Side-chain substitutions in a minibinder against a Deinococcus radiophilus (p)ppGpp enzyme

The starting design was a 66-residue minibinder that laid its second and third helices against a largely helical face of the bifunctional (p)ppGpp synthetase/guanosine-3',5'-bis(diphosphate) 3'-pyrophosphohydrolase of Deinococcus radiophilus. All structures and changes in binding described here were computed, and none was checked by experiment.

Target sequence: MTATPSFPLTDRFTQALLLAARWHHGHFRDTTADLPASLPYLSQLLATAAIALDHGASEDEAIAALLHSAPTDGPQQSKQNQEALRGEMLNQFGLRVTVLVDDLTGMRQATALRQINSLSASSLLMVAADHLAHNRYLLSELLQLPAEQRQDYFAHLGSAALATLRHQQAVADQLAASPAVSERPRLISLLQQLSQSVDALALACGIDPEQLREGPPFNL

Starting binder sequence: MTEEELRKELGKYLKRKIQILKGKIKKMKDPEEQYIARRGVSMMERYPGMNRKYVIAIYKYILELL

Predicted starting complex, target first:
Amino acid sequence: MTATPSFPLTDRFTQALLLAARWHHGHFRDTTADLPASLPYLSQLLATAAIALDHGASEDEAIAALLHSAPTDGPQQSKQNQEALRGEMLNQFGLRVTVLVDDLTGMRQATALRQINSLSASSLLMVAADHLAHNRYLLSELLQLPAEQRQDYFAHLGSAALATLRHQQAVADQLAASPAVSERPRLISLLQQLSQSVDALALACGIDPEQLREGPPFNL
Amino acid sequence: MTEEELRKELGKYLKRKIQILKGKIKKMKDPEEQYIARRGVSMMERYPGMNRKYVIAIYKYILELL
Repeated sequence: MTATPSFPLTDRFTQALLLAARWHHGHFRDTTADLPASLPYLSQLLATAAIALDHGASEDEAIAALLHSAPTDGPQQSKQNQEALRGEMLNQFGLRVTVLVDDLTGMRQATALRQINSLSASSLLMVAADHLAHNRYLLSELLQLPAEQRQDYFAHLGSAALATLRHQQAVADQLAASPAVSERPRLISLLQQLSQSVDALALACGIDPEQLREGPPFNL
Repeated sequence: MTEEELRKELGKYLKRKIQILKGKIKKMKDPEEQYIARRGVSMMERYPGMNRKYVIAIYKYILELL
């Protein structure tokens, strides 16, 4: 008797979808100056979860993808609200989801690059999926602009375009070099797509992708 | 008991529980579960006075992994 494959998603995932939509109601994505702010931030989380699932994510990993920005970007970012959100997450979804969300939140820090080698394969998958989702959206937004204005868009990100893209390439390279990559059969393909997405951003900005690999490392 | 004395006793209790957990976690065989448990302890240490229910809930989840 061969085992029937179990479906990886249950009602827990459905509840996470509803919760993510509620927590991010009224949150918009950044858009180019020529377009009104009308795109829902939730689309980033949906894309991260979809990419993760396409690459073999478990239910807990997909739930973490949907919930990962709520502690810092959720409604009313007071200390009490953050504690309530973390408590709700822990109570409904357990410690594994909560740990994965905390790992993803930590990767937003300037020192995150140094921590990549200590991440589990689960956290590597989630970080790669989130960065790929972000880069695909960013490319779509850059293509709304005339080519000569695309680098100026990065000023809203807090750094020059070349510096930002060098950092993104360093992240992609460090993720690909992590020992945990071999634990997941689909993670290599995801990391290849991530590296390709950074190249596409460079090309959209008129930057030779080879310049991303020649610059000094950025401080963490 | 004064409020200061109560806080001191609760802090000592928490530190003792964390030390015991760290010892048990070192003996875990499943690396993924061990990682989750270690991260749980780190979260307990980061939020020792933030929300007692949260800290207790993490502690209980770690015990289930052991």

The binder's second helix crossed the target's Leu95 and Val99 and formed salt bridges with Arg96, Asp102 and Asp103, while its third helix covered the target's Arg86, Gly87, Leu90 and Leu95. Each design was made from, and compared with, the best one so far, termed the reference. Throughout, substituted residues belong to the binder and the residues they touch to the target.

The first design had leucine in place of Met43, lysine in place of Gly49 and isoleucine in place of Met50. Met43 had rested on Thr98 and the loop residue Met50 on Lys79 and Glu83, while Gly49 had no stable partner. The modelled interaction became stronger, and all three substitutions entered the reference. Leu43 lay against Asp102, Ile50 grazed Glu83 and Lys49 made no lasting contact, which left the source of the gain unclear.

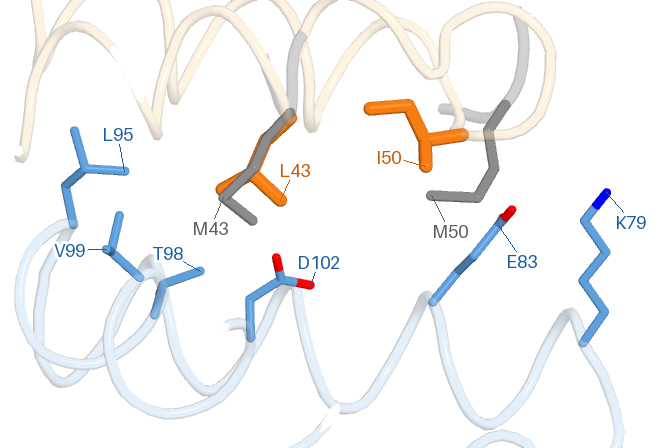
Leucine in place of Met43 and isoleucine in place of Met50 near target Glu83, Thr98 and Asp102, with old side chains gray, new ones orange and target residues blue. These views use one predicted model apiece and draw its polar contacts as dashes; a bond that most other predictions lack is treated as absent in the text.

The third helix then received glutamate in place of Ala57 and leucine in place of Tyr61. Ala57 had brushed Leu90, whereas Tyr61 had covered Leu90, Gly94 and Leu95 and hydrogen-bonded to the Leu90 backbone. This design was predicted to bind more weakly. Glu57 found no partner and Leu61 reached only Leu95, so reduced cover of Leu90 may have been responsible.

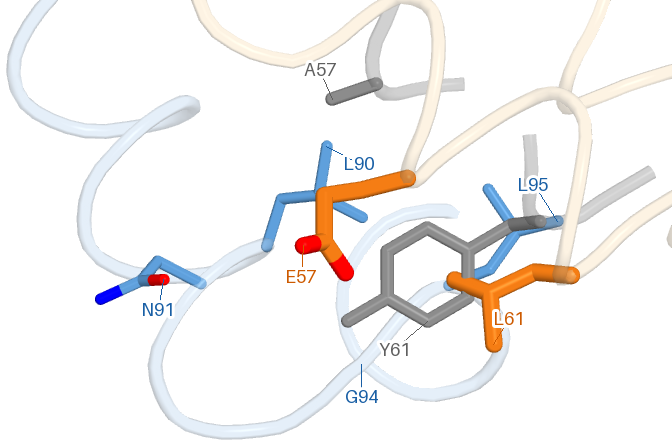
Leucine in place of Tyr61 and glutamate in place of Ala57 near target Leu90 and Leu95.

The same pair was next combined with isoleucine in place of Val41, which had no steady contact. Predicted binding was essentially unchanged, and the reference stayed. Ile41 remained off the interface, but Glu57 and Leu61 both now met Leu90, which might explain the difference from the pair alone.

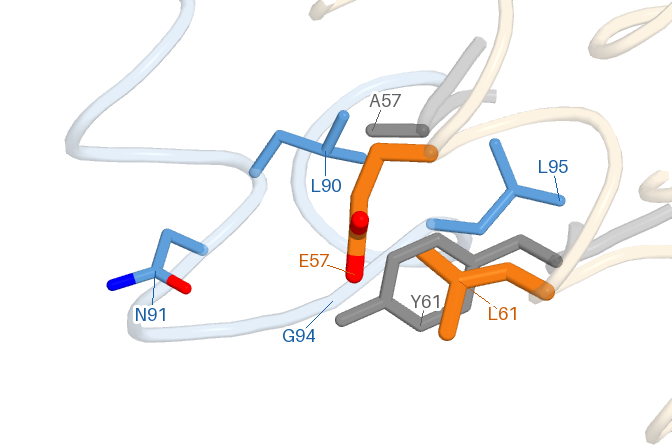
Leucine in place of Tyr61 and glutamate in place of Ala57, in the Ile41 design, near target Leu90 and Leu95.

Another design had methionine in place of Ile50 and isoleucine in place of Tyr54. Ile50 had only skimmed Glu83, while Tyr54 had lain across Arg86, Gly87 and Leu90. The pair was computed to be favorable and was carried forward. The restored Met50 settled on Arg86, and Ile54 on Glu83 and Gly87. A compact side chain may fit well where glycine leaves the target helix exposed, although neither substitution was tested alone.

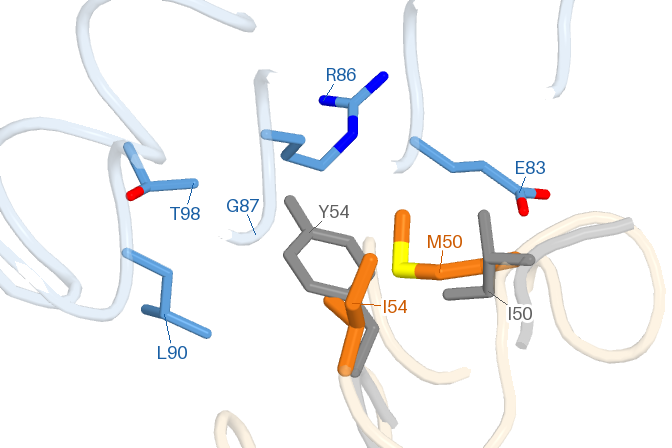
Isoleucine in place of Tyr54 and methionine in place of Ile50 near target Glu83, Arg86 and Gly87.

Proline in place of Leu43, which lay against Asp102, was paired with histidine in place of Tyr61, the cover for Leu90, Gly94 and Leu95. The design was predicted to bind much more weakly, and no reliable complex emerged. Proline lacks the backbone NH that a helix needs and may have distorted the second helix, though histidine could have contributed.

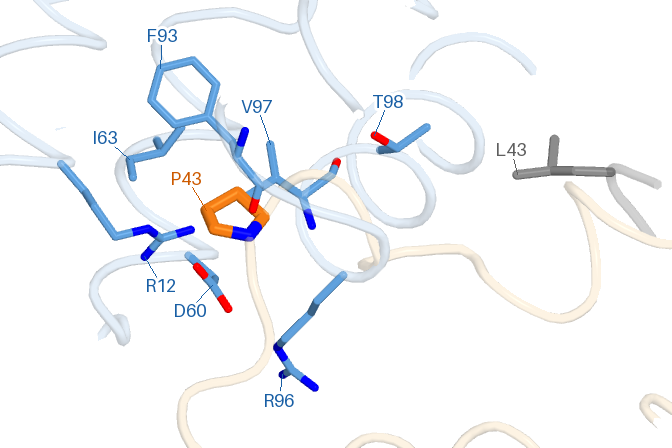
Proline in place of Leu43, laid onto the earlier design's pose, near target Arg96, Val97 and Thr98.

Leucine in place of Val55 altered a third-helix position with no regular target contact. The modelled interaction weakened greatly. Leu55 also stayed off the target, while binder Met50 left Arg86 and binder Glu32 gained a hydrogen bond to Ser122. These shifts suggested an indirect effect, perhaps through the binder's own packing.

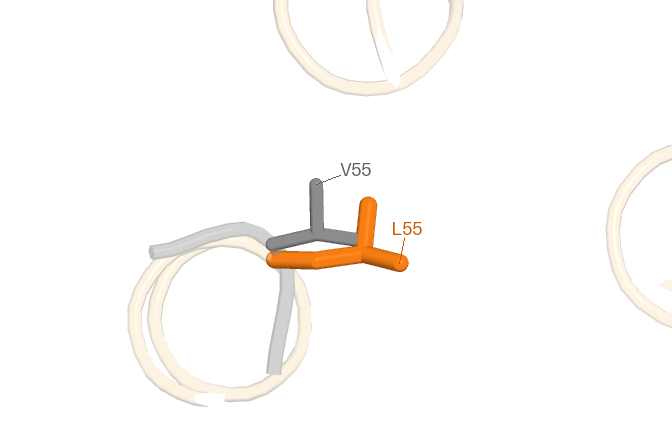
Leucine in place of Val55, with no target residue close enough to be drawn.

Lysine in place of Tyr61 was tested alone, removing the ring that covered Leu90, Gly94 and Leu95 and bonded to the Leu90 backbone. This design was predicted to bind more tightly and became the reference. Lys61 still lay on both leucines, without the hydrogen bond. Its long hydrocarbon stem probably supplied the packing while leaving the charged tip free to reach water.

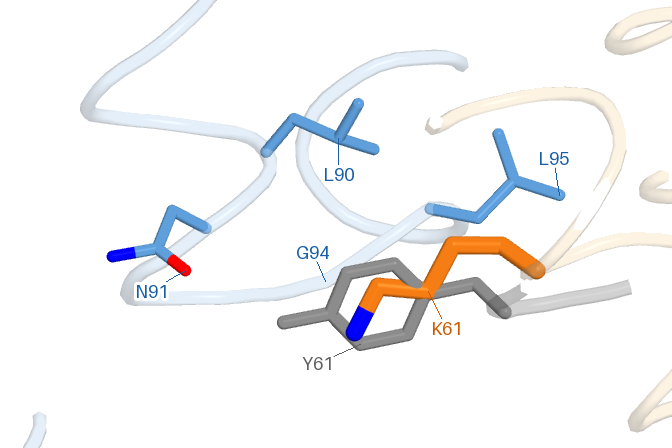
Lysine in place of Tyr61 near target Leu90 and Leu95.

The next design had histidine in place of Tyr35 and asparagine in place of Gly40. Tyr35 had hydrogen-bonded to Asp103 and leaned on Ser120, and Gly40 had lightly touched Leu95 and Val99. The pair was computed to be highly unfavorable, with no trustworthy placement of the binder. Histidine may have fallen short of Asp103, or asparagine may have crowded a nonpolar patch.

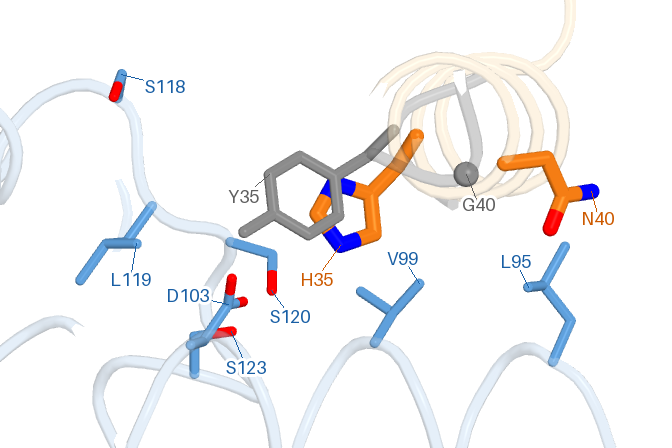
Histidine in place of Tyr35 and asparagine in place of Gly40, laid onto the earlier design's pose, near target Leu95, Val99 and Asp103.

Glutamine in place of Met50, glutamate in place of Ala57 and alanine in place of Lys61 were introduced together. The old residues had touched Arg86, Leu90 (faintly), and Leu90 with Leu95, respectively. The modelled interaction grew weaker. Gln50 had no partner, Glu57 only brushed Leu90 and Ala61 kept just Leu95, while binder Ile58 also left Leu90. A new hydrogen bond from binder Tyr47 to Arg86 apparently did not offset the thinner packing.

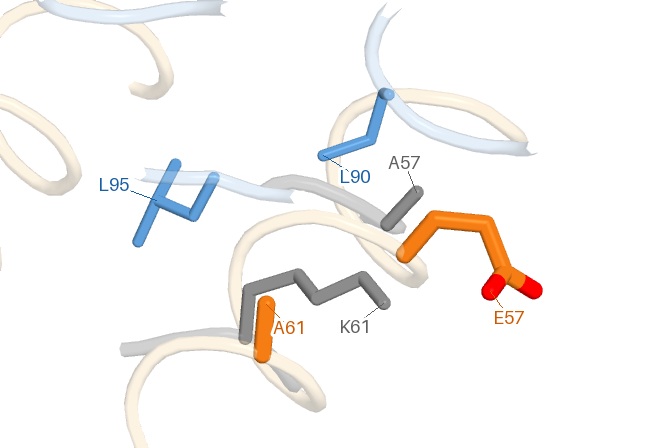
Alanine in place of Lys61 and glutamate in place of Ala57 near target Leu90 and Leu95.

Glutamine in place of Arg39 accompanied tyrosine in place of Met50. Arg39 had lain on Val99 and formed salt bridges with Asp102 and Asp103, and Met50 had rested on Arg86. Much weaker binding was predicted. Gln39 kept only Val99, and Tyr50 hydrogen-bonded to Lys79 instead of covering Arg86. Losing the positive charge beside two aspartates was a likely cause.

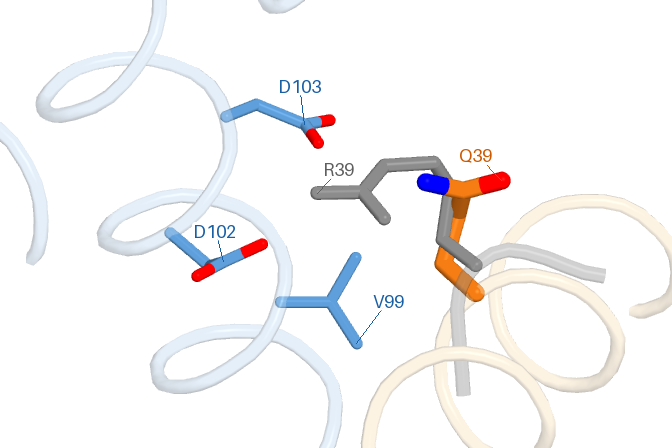
Glutamine in place of Arg39 near target Val99, Asp102 and Asp103.

A further design carried alanine in place of Ile36 and aspartate in place of Ile54. Ile36 had touched Leu95, Arg96 and Val99, and Ile54 had touched Glu83, Arg86 and Gly87. These substitutions were computed to be strongly unfavorable. Ala36 retained only Arg96, and although Asp54 formed a salt bridge with Arg86, that seemed a poor exchange for nonpolar packing on both helices.

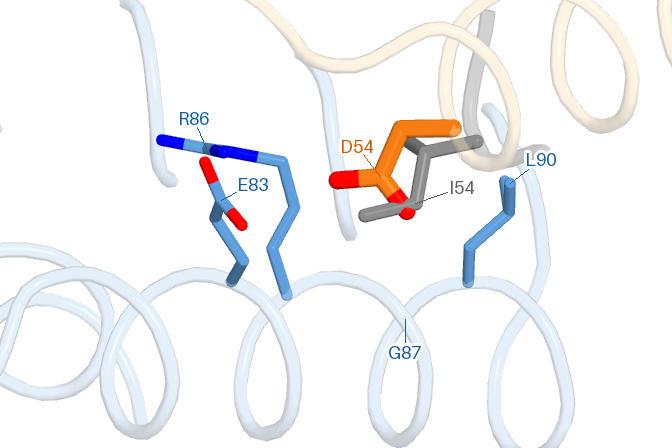
Aspartate in place of Ile54 near target Glu83, Arg86 and Gly87.

Alanine in place of Arg39, the partner of both aspartates, was combined with proline in place of Leu43, which rested on Asp102. The modelled interaction became far weaker, and the binder could not be placed with confidence. Either the lost charge or a disrupted helix could have accounted for this.

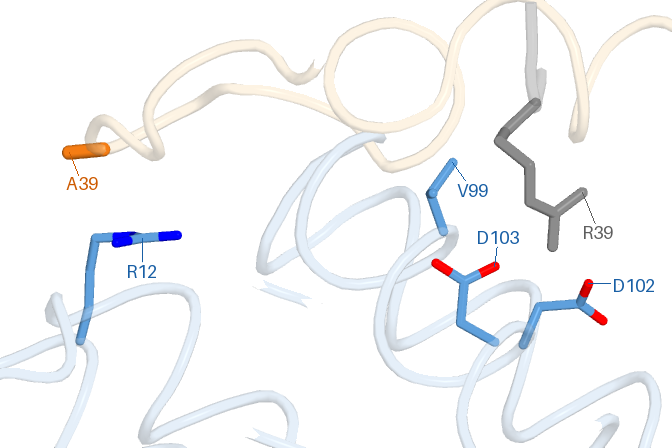
Alanine in place of Arg39, laid onto the earlier design's pose, near target Val99, Asp102 and Asp103.

Asparagine in place of Arg39 then tested that position, with its contacts to Val99, Asp102 and Asp103, in isolation. The design was predicted to bind far more weakly. Asn39 still touched Val99 but formed neither salt bridge. Together with the glutamine and alanine designs, this pointed to a need for a long, positive side chain.

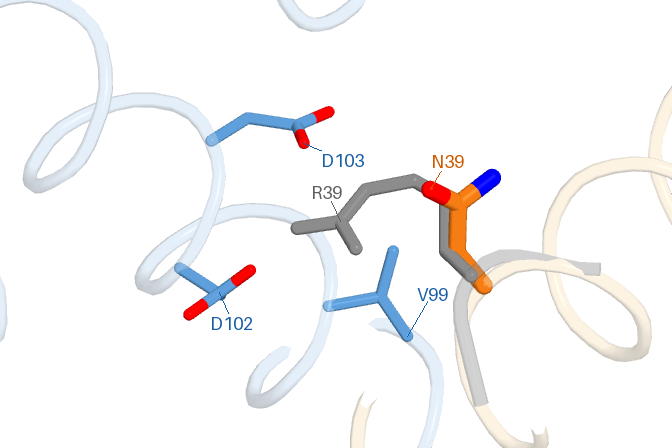
Asparagine in place of Arg39 near target Val99, Asp102 and Asp103.

Alanine in place of Tyr35 removed the side chain that reached Asp103 and Ser120. The substitution was computed to be unfavorable. Ala35 made no steady contact, suggesting that the ring's packing, its hydrogen bond or both had been useful.

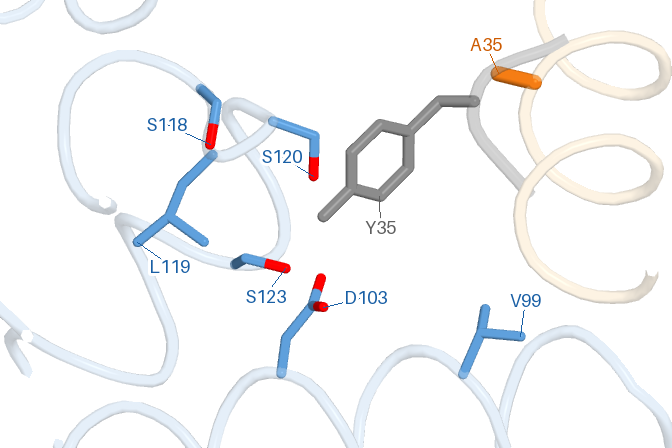
Alanine in place of Tyr35 near target Asp103 and Ser120.

Tyrosine in place of Ile62 enlarged a residue that had just grazed Leu95. The modelled interaction weakened. Tyr62 did not engage the target, and the binder's Ile54 left Glu83 and Gly87 while its Ile58 left Leu90. Despite new contacts from binder Leu43 and Tyr47, the bulky ring may have unseated the third helix.

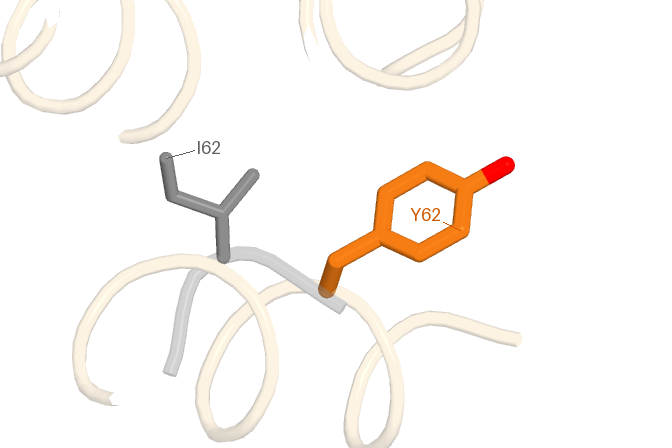
Tyrosine in place of Ile62, with the old binder laid onto the new pose and no target residue close enough to be drawn.

The second helix next received methionine in place of Tyr35 and isoleucine in place of both Leu43 and Arg46. Tyr35 had bonded to Asp103 and Leu43 had touched Asp102, while Arg46 had formed a salt bridge with Asp102 close to the like-charged Arg86. Predicted binding was very much weaker, and no dependable complex was obtained. Removing polar partners of both aspartates was a plausible reason, but individual effects could not be separated.

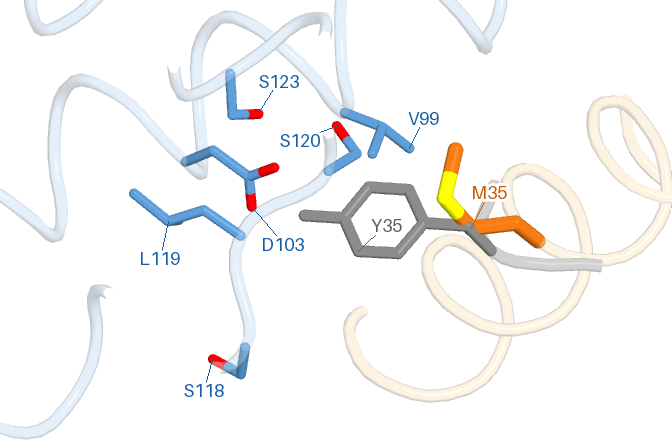
Methionine in place of Tyr35 near target Asp103 and Ser120.

Phenylalanine in place of Met50 put an aromatic ring at the loop position that rested on Arg86. This design was predicted to bind more weakly. Phe50 made no lasting contact, and binder Ile58 left Leu90. A rigid ring may follow this surface less readily than methionine does.

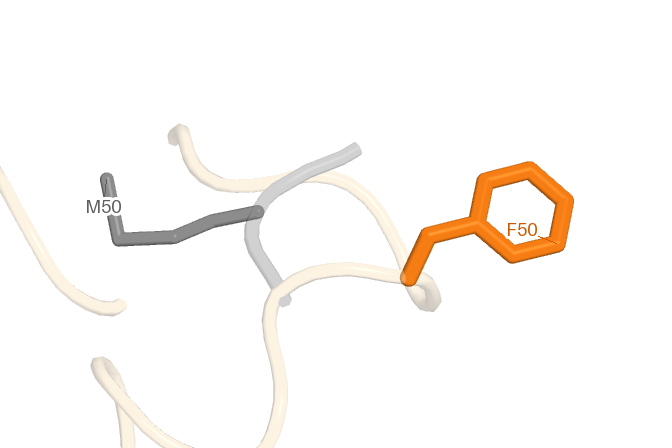
Phenylalanine in place of Met50, with the old binder laid onto the new pose and no target residue close enough to be drawn.

The best design overall was therefore the reference established by Lys61. It differed from the start at Leu43, Lys49, Ile54 and Lys61, had a confidently modelled interface and was predicted to bind much more tightly.

Final binder sequence: MTEEELRKELGKYLKRKIQILKGKIKKMKDPEEQYIARRGVSLMERYPKMNRKIVIAIYKKILELL

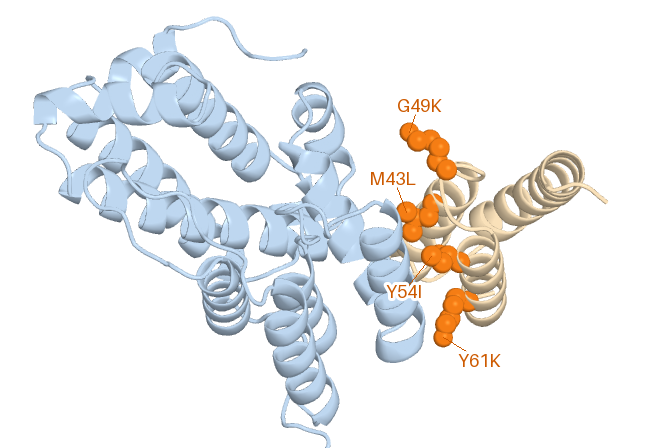
The whole final complex, with the target pale blue, the binder pale orange and side chains that differ from the start as orange spheres.

The predictions favored a binder that meets the target's Asp102 and Asp103 with charged and hydrogen-bonding groups. Arginine at binder position 39 had the clearest support, followed by tyrosine at 35, while Arg46 and Glu32 supplied further salt bridges to target Asp102 and Arg96. The target's Leu90, Leu95 and Val99 were best covered by aliphatic surface from the binder's Ile36, Ile58 and the stem of Lys61. Binder Leu43, Met50 and Ile54 completed the preferred interface, although their gains came only in combinations. The predictions disfavored neutral residues at 39, alanine at 35, aromatic rings at 50 or 62, and leucine at 55 despite its lack of target contact. On the less direct evidence of combined substitutions, they also argued against proline at 43, alanine at 36 and aspartate at 54.